Interface mutations in an antibody Fv designed against MutT

The target was the DNA mismatch repair protein MutT of Actinocatenispora sera: MRRIAAVAGILVRDDRLLLVRQQFRVRGFWSLPGGTVEDGESLLAALSRELVEETGLRPGPVVRLAHVTELCTPSFLSTAHVFVVAGWSAVDGFAGDPAGEVVASEFVPLSTARERIATLPFPAMREPLLGYLSGDTDRFYSYVADGSLTEARRTVPG

The starting antibody Fv had these sequences: VH: QVQLVQSGAEVQKPGASVKVSCKASGYDFDDDFINWVRQATGQGLEWMGWMDVDEGVSGYAQKFQGRVTLTRNTSISTAYMELTSLRSEDTAVYYCATDDIWFIFRYDGFPYWGQGTLVTVSS VL: DIQLTQSPSSLSASVGDSVTITCRASQGISKKYAWYQQRPGKVPEVLIYAGSFRPSGVPSRFSGSGSGTDFTLTISSLQPEDVATYYCQKDKMKTVTFGQGTRLEIK

Here is the predicted structure of the unmutated complex.
Amino acid sequence: MRRIAAVAGILVRDDRLLLVRQQFRVRGFWSLPGGTVEDGESLLAALSRELVEETGLRPGPVVRLAHVTELCTPSFLSTAHVFVVAGWSAVDGFAGDPAGEVVASEFVPLSTARERIATLPFPAMREPLLGYLSGDTDRFYSYVADGSLTEARRTVPG
Amino acid sequence: QVQLVQSGAEVQKPGASVKVSCKASGYDFDDDFINWVRQATGQGLEWMGWMDVDEGVSGYAQKFQGRVTLTRNTSISTAYMELTSLRSEDTAVYYCATDDIWFIFRYDGFPYWGQGTLVTVSS
Amino acid sequence: DIQLTQSPSSLSASVGDSVTITCRASQGISKKYAWYQQRPGKVPEVLIYAGSFRPSGVPSRFSGSGSGTDFTLTISSLQPEDVATYYCQKDKMKTVTFGQGTRLEIK
């Protein structure tokens, strides 16, 4: 079984949340900026790299953990660390995501963010973030998916 | 488990058309793309196109644009590839394959393949 | 469009050898690529997934790595059942490209 580490960032300014538009062929969705952790890379290094690549924003030193999401499938186990980033600076010369997968980034009002996140077809991404935005204090989410990420279900001990 | 089962071998004459079916099971058919790949005897793999099953939209390799049509019937979880104006060089095994059904991590690769359908074009 | 060129196009080696197959992209690509094994008379099977991940049941002697435009598949202790043709693949959002293949034979 493969083990995958991922990171994502929650950046809020003036009651606006930073979201990115990810696009694959004719399909797309809005999500937090983030991505997989590369070999030899710390979680915070991965967070900084992904934010710069996807949004042109370099995170500052004040970062805290919002929650961790585990997803177990027949093919892999992933763990995503979602961080709240308190401050950032823009990098010079941002020309977009080098891989071409993130096609937009935008600070949107929290009401718009909720609407966009509510349309995410993946419960393991959608539910923890909606919970966070609603003031939920849960810091750990575990999901199981058996054949489709759209039908992943949350699990709890006991 | 994820499974792709294709229609049986075909023999066709030059100038005819062929339509190969690919029935999917073990996952939500509408969640993913179906790719079509062919392989002539002794040759490499050649990608033909993808089908977005939910939207019914396709993308084609330039070589096949205008000759290949990808369709599906979601009520029976079946994808189709039709190739027209057949020539002898179209003799090949034709495969359907899923994209990575875990696409939120954007992995390259087709994890599940059909068994292949031999199409023979002979005069 | 990206072209993938595999090297060598064919390879003959002995059981127990370590062999390396290279896939070169015509331009820089992400580390997200795949390797396939196709044994004689069989359908292609994914061997290395997302650049370095092995599916369940793929022996640990198979490994993938990559840097810039060059990506490699290594078989660290060749076995008789490894006789196959090996393909690399890249999915660049709207199009998919396969390498031309590398045929592996046992001496």

The site comprised a protruding stretch from Phe24 to Arg27, a hydrophobic surface including Ile4, Phe76, Phe122 and Met125, and loops bearing Glu38, Glu101 and Leu149. Target residues are unprefixed, while H: and L: mark the binder's heavy and light chains, each numbered sequentially. All structures and binding outcomes were computed, not measured. Each variant was compared with its parent, the best design up to that point.

1. H:D99E and H:I101F, both in CDR-H3, produced a predicted gain. H:Glu99 preserved the salt bridge to Arg25, while neither side chain at H:101 held a steady target contact. Nearby, H:Ile104 picked up Phe29. The contacts did not reveal which mutation mattered, and both were carried forward.

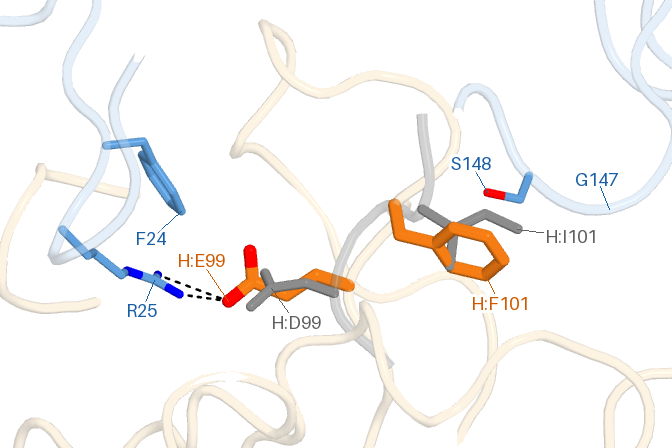
H:D99E and H:I101F with target Phe24, Arg25, Gly147 and Ser148; old side chains are gray, new ones orange and target residues blue. The close-ups each come from a single predicted structure, whose polar contacts are dashed; a bond that most other predictions lack is treated as absent in the text.

2. With H:D28I in CDR-H1, the modelled interaction became much stronger. The aspartate had only grazed Gly147 and Ser148. In a shifted pose, isoleucine packed against Thr73, Pro74 and the whole stretch from Ala145 to Leu149. A nonpolar side chain probably settled between these segments more readily than a carboxylate, which is costly to strip of water. This variant became the parent.

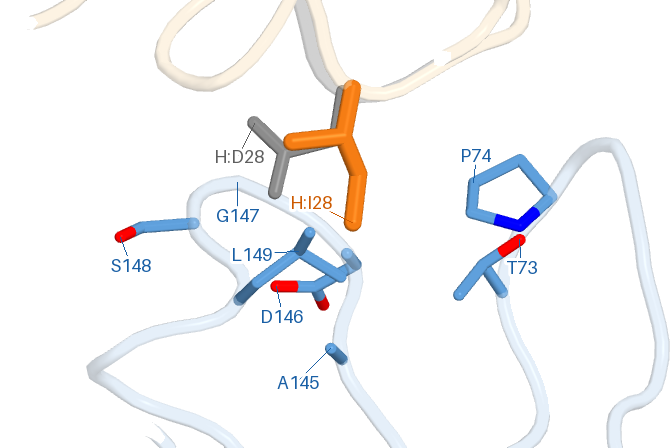
H:D28I with Thr73, Pro74 and Ala145 to Leu149, the old binder superimposed on the new pose.

3. H:V53W in CDR-H2 caused a large predicted loss. Valine had lain at the edge of Arg27, and tryptophan found no lasting contact. H:Ile28 meanwhile lost Thr73, Pro74 and Ala145, suggesting that the bulky ring disturbed the neighbouring CDR-H1. The parent was retained.

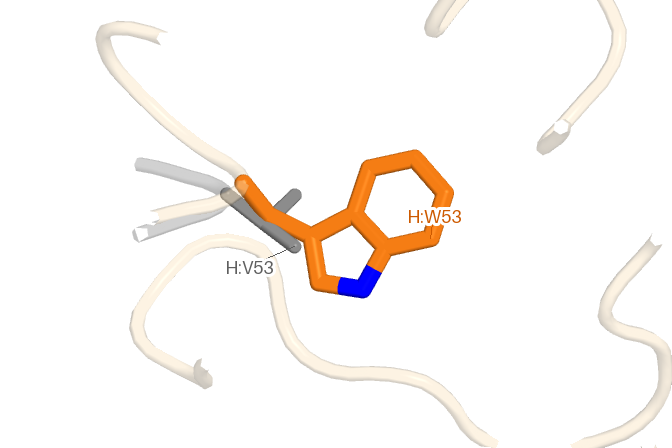
H:V53W, with no target residue near enough to be drawn.

4. The CDR-H3 combination H:W102R, H:F103G and H:R106K left the prediction essentially unchanged. Most of the aromatic packing around Phe122 and Met125 disappeared, and H:Arg102 hydrogen-bonded to Thr36 while lying near the like charge of Arg2. H:Lys106 formed salt bridges with Glu50 and Glu54, replacing the arginine's bridge to Glu101. New polar contacts may have offset the lost packing, but the variant was not adopted.

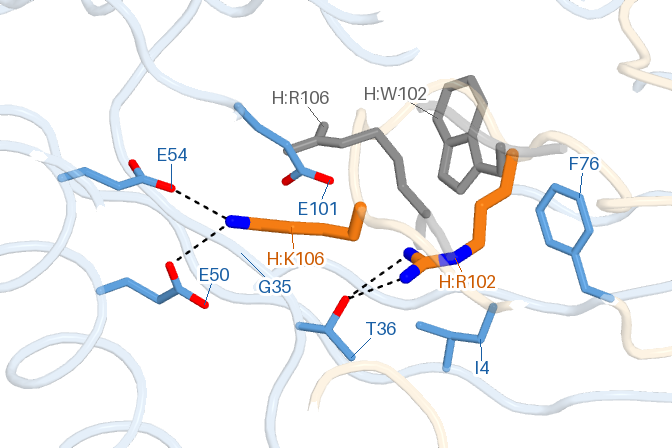
H:W102R and H:R106K with Ile4, Gly35, Thr36, Glu50, Glu54, Phe76 and Glu101.

5. The predicted effect of H:D100T with L:I29R was negative. H:Asp100 had formed a salt bridge with Arg2 and a hydrogen bond with Ser75. Threonine still hydrogen-bonded to Arg2 and packed on Phe76, but gave up both of those interactions. In CDR-L1, L:Arg29 reached Pro98 and the Gly96 backbone. The missing negative charge was a plausible cause, though not an isolated one, and neither mutation was kept.

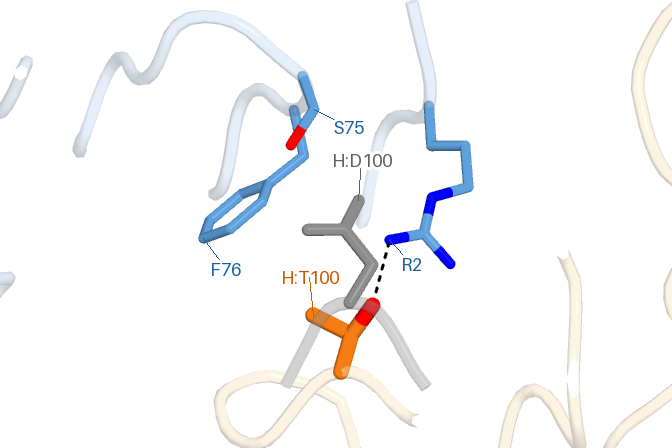
H:D100T with Arg2, Ser75 and Phe76.

6. H:F33L in CDR-H1 weakened the modelled interaction and was discarded. Phenylalanine had rested against Phe24, Arg25 and Arg27, whereas leucine reached only the first two. A flat aromatic face suits arginine side chains, and the smaller aliphatic group apparently covered this stretch less well.

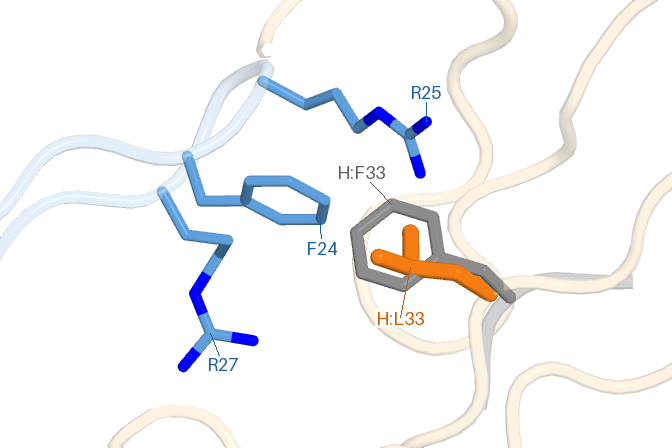
H:F33L with Phe24, Arg25 and Arg27.

7. Together, H:I28L and H:D32E were neutral in the prediction. Leucine touched the same residues as isoleucine, and H:Glu32 preserved a backbone hydrogen bond to Arg27. Position H:28 thus seemed to accept either aliphatic shape. The parent stayed in place.

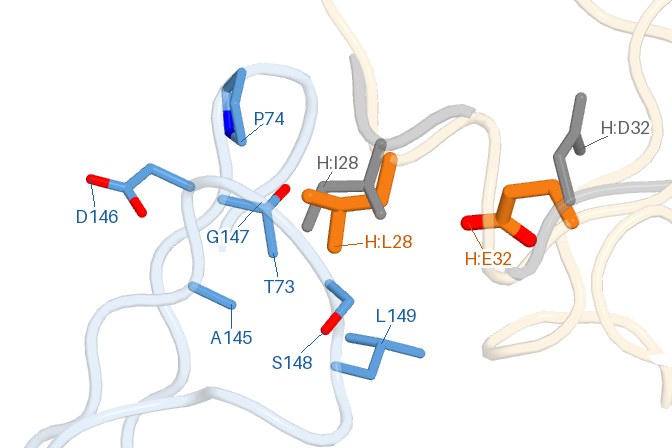
H:I28L and H:D32E with Thr73, Pro74 and Ala145 to Leu149.

8. A predicted loss followed H:G26L with H:F105L. Like the glycine before it, H:Leu26 only skimmed Pro74 and Ser75. H:Leu105 stayed on Ile4 but exchanged Thr36 for Ala6, and H:Trp102 lost its hydrogen bond to Ser78. Replacing glycine may have strained CDR-H1, although the two effects could not be separated. The pair was dropped.

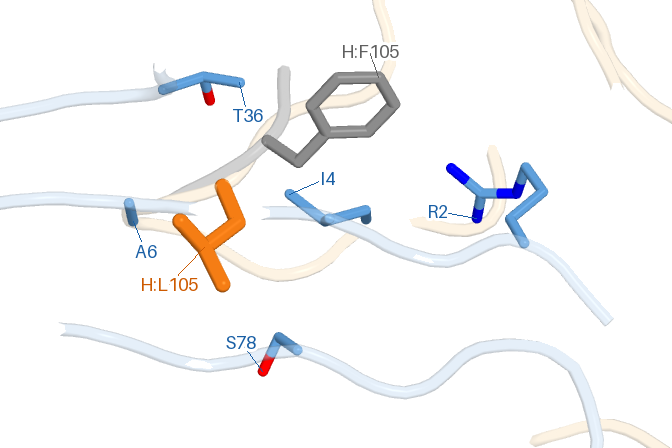
H:F105L with Arg2, Ile4, Ala6, Thr36 and Ser78.

9. On its own, H:F101V had a negative predicted effect. In the parent's pose, H:Phe101 packed on Phe24 and Arg27, but valine hardly reached Arg27, and the bond from H:Trp102 to Ser78 again disappeared. The ring probably both covered the target and supported CDR-H3, in keeping with the gain when it arrived in variant 1. Phenylalanine was retained.

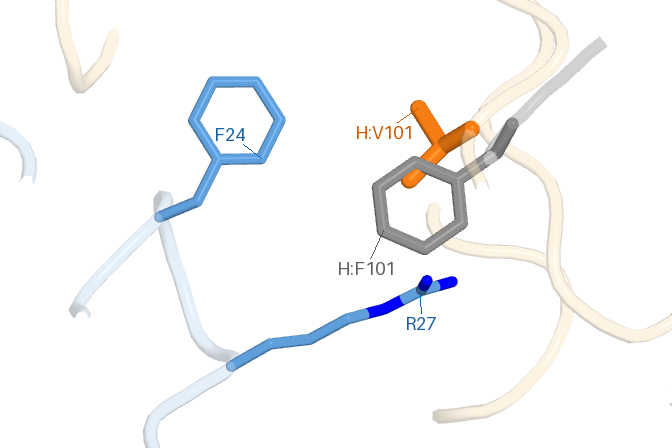
H:F101V with Phe24 and Arg27.

10. H:F33P with H:I104Y made the modelled interaction far weaker. Proline relinquished Phe24 and Arg27 and only brushed Arg25, while adjacent H:Asp32 lost its backbone bond to Arg27. H:Tyr104 kept Met125 and added Ala6 and a backbone hydrogen bond to Thr36. Given variant 6, the proline was the likelier cause. Both mutations were abandoned.

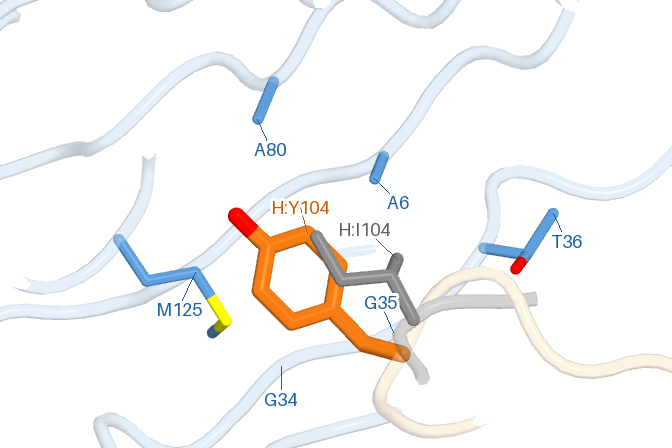
H:I104Y with Ala6, Gly34, Gly35, Thr36, Ala80 and Met125.

11. Three consecutive CDR-H3 mutations, H:F105S, H:R106K and H:Y107L, yielded a predicted gain. Serine still touched Ile4 but no longer Thr36. Lysine kept the contacts with Gln22 and Phe24, packing against Glu101 in place of a salt bridge, and leucine added Glu101 to its Phe24 contact. H:Ile104 also reached Ala6. The smaller residues may have let the loop seat better, though none could be credited individually. This became the new parent.

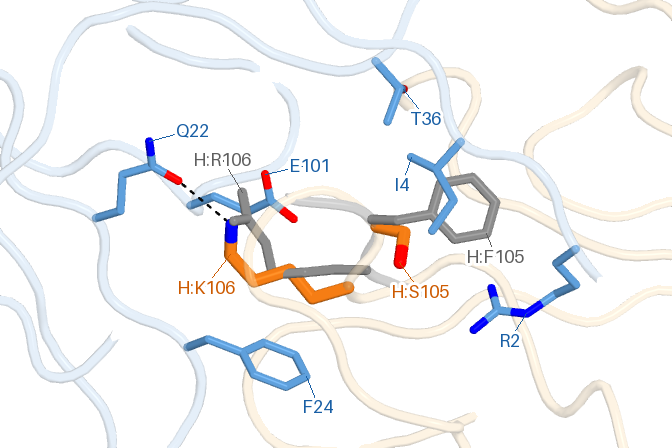
H:R106K and H:F105S with Arg2, Ile4, Gln22, Phe24, Thr36 and Glu101.

12. The modelled interaction weakened with H:D52F and H:V53I in CDR-H2. H:Phe52 packed on Val26 and Arg27 at the expense of the salt bridge to Arg27, and H:Ile53 had no persistent contact. H:Asp31 and H:Asp32 also lost their backbone bonds to Arg27. Packing seemed a poor substitute for this polar network, although extra bulk at H:53 may have contributed. The parent was kept.

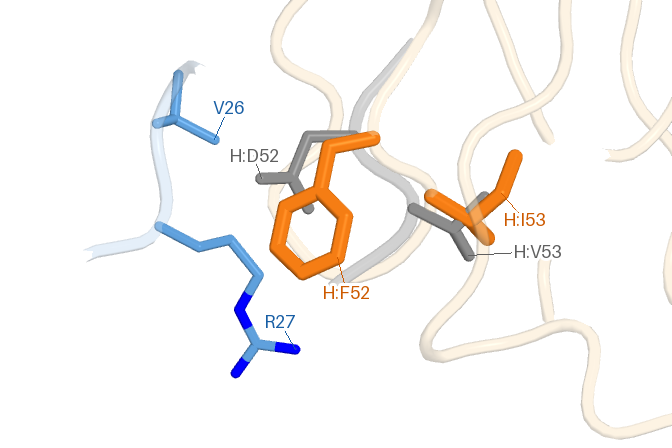
H:D52F and H:V53I with Val26 and Arg27.

13. L:F53Y in CDR-L2 made no appreciable difference to the prediction. Phenylalanine had packed on Asp39, while tyrosine only lightly touched Val37 and Asp39. This contact appeared to matter little, and the mutation was not carried forward.

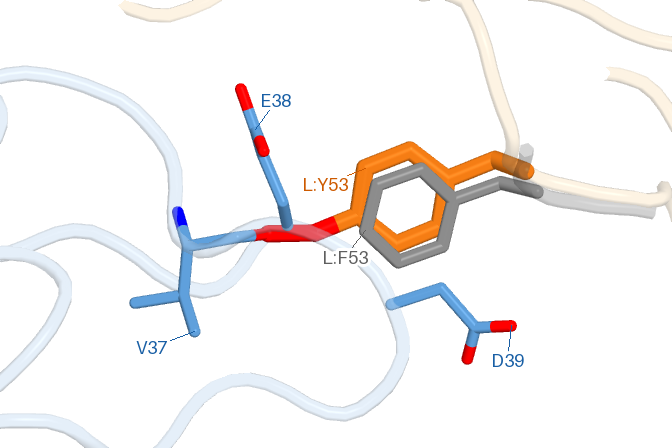
L:F53Y with Val37, Glu38 and Asp39.

14. Combining H:F33Y, H:D54E and H:F103G brought a large predicted loss. H:Tyr33 kept the phenylalanine's partners, and H:54 remained marginal to Arg27. H:Gly103 gave up the ring's packing on Gln22, Phe29, Ser31, Phe122 and Met125. That was the most visible change, but the same glycine had been tolerated in variant 4, so any cost probably depended on the surrounding loop. The variant was rejected.

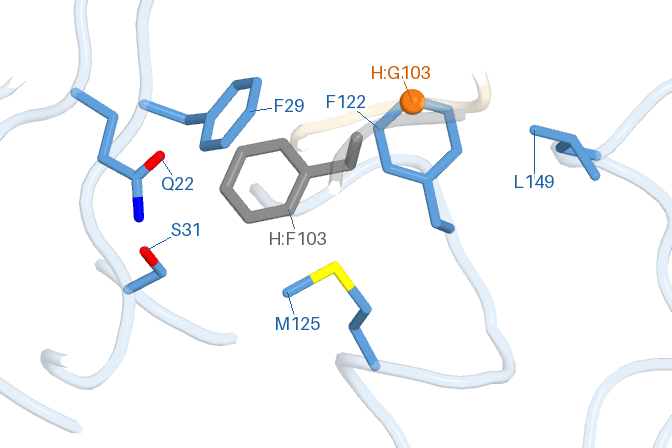
H:F103G with Gln22, Phe29, Ser31, Phe122, Met125 and Leu149.

15. For H:V57N, H:D100V and L:K92W, the predicted effect was strongly negative. H:Asn57 loosened the packing on Val26, and L:Trp92 in CDR-L3 found no stable partner. H:Val100 packed on Phe76 but lost every interaction the aspartate had with Arg2 and Ser75. As in variant 5, a loss accompanied removal of this charge, again alongside other changes. None was kept.

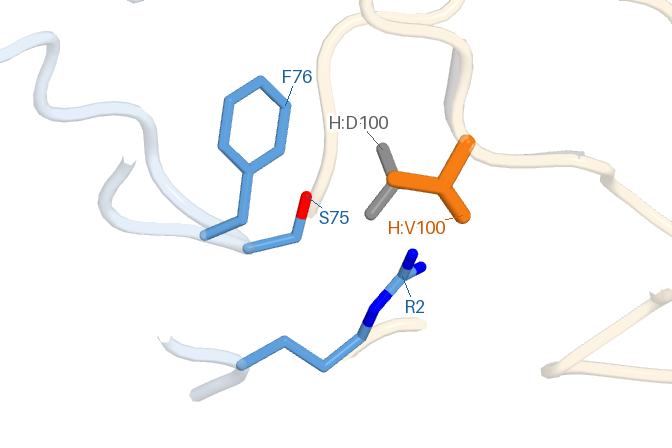
H:D100V with Arg2, Ser75 and Phe76.

16. H:Y27M, H:D100E and H:F103P left the modelled interaction about as strong as the parent's. H:27 stayed peripheral to Pro74 and Ser75. H:Glu100 maintained the Arg2 salt bridge and Ser75 hydrogen bond, while H:Pro103 still packed on Phe29, Phe122 and Met125. Preserving charge at H:100 and nonpolar contact at H:103 apparently sufficed, but the parent was not displaced.

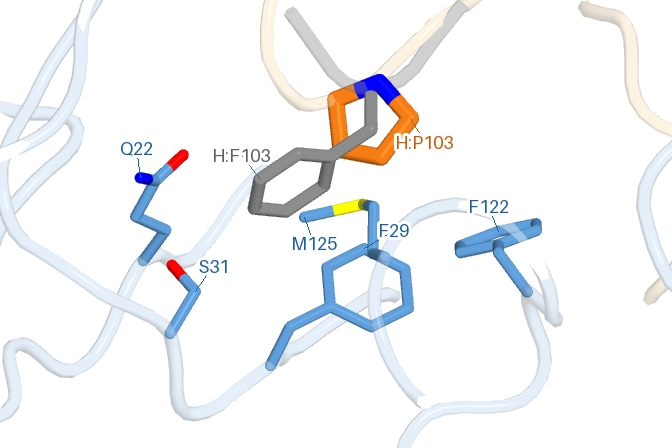
H:F103P with Gln22, Phe29, Ser31, Phe122 and Met125.

The best design was variant 11, which carried H:D28I, H:D99E, H:I101F, H:F105S, H:R106K and H:Y107L. Its interface was confidently modelled and predicted to be far stronger than that of the starting Fv.

Its sequences were: VH: QVQLVQSGAEVQKPGASVKVSCKASGYIFDDDFINWVRQATGQGLEWMGWMDVDEGVSGYAQKFQGRVTLTRNTSISTAYMELTSLRSEDTAVYYCATEDFWFISKLDGFPYWGQGTLVTVSS VL: DIQLTQSPSSLSASVGDSVTITCRASQGISKKYAWYQQRPGKVPEVLIYAGSFRPSGVPSRFSGSGSGTDFTLTISSLQPEDVATYYCQKDKMKTVTFGQGTRLEIK

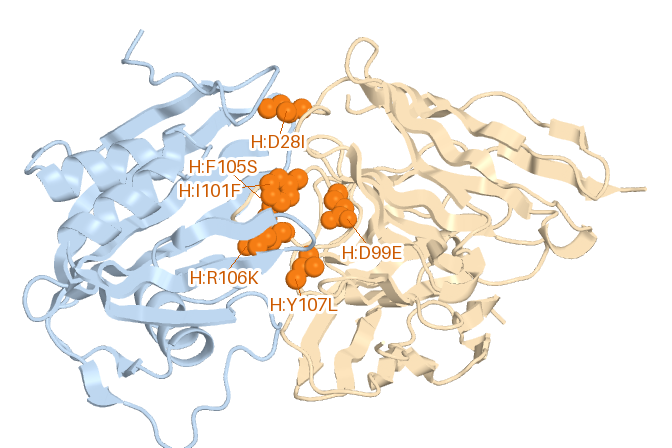
The final complex, with the target pale blue, the binder pale orange and side chains differing from the start as orange spheres.

Against this target, the predictions most clearly favored an aliphatic side chain at H:28, between Thr73–Pro74 and Ala145–Leu149. They also favored phenylalanines at H:33 and H:101 against the stretch from Phe24 to Arg27. Acidic residues faced the target's arginines, with H:52 on Arg27, H:99 and L:91 on Arg25, and H:100 on Arg2, although the evidence at H:52 and H:100 came only from combined mutations. H:Trp102 and H:Phe103 covered the surface around Phe122 and Met125 but were replaceable in some combinations, and serine, lysine and leucine at H:105 to H:107 were favored as a set. The changes to avoid, on these predictions, were added bulk at H:53, smaller aliphatic residues at H:33 or H:101, and loss of the negative charge at H:52 or H:100.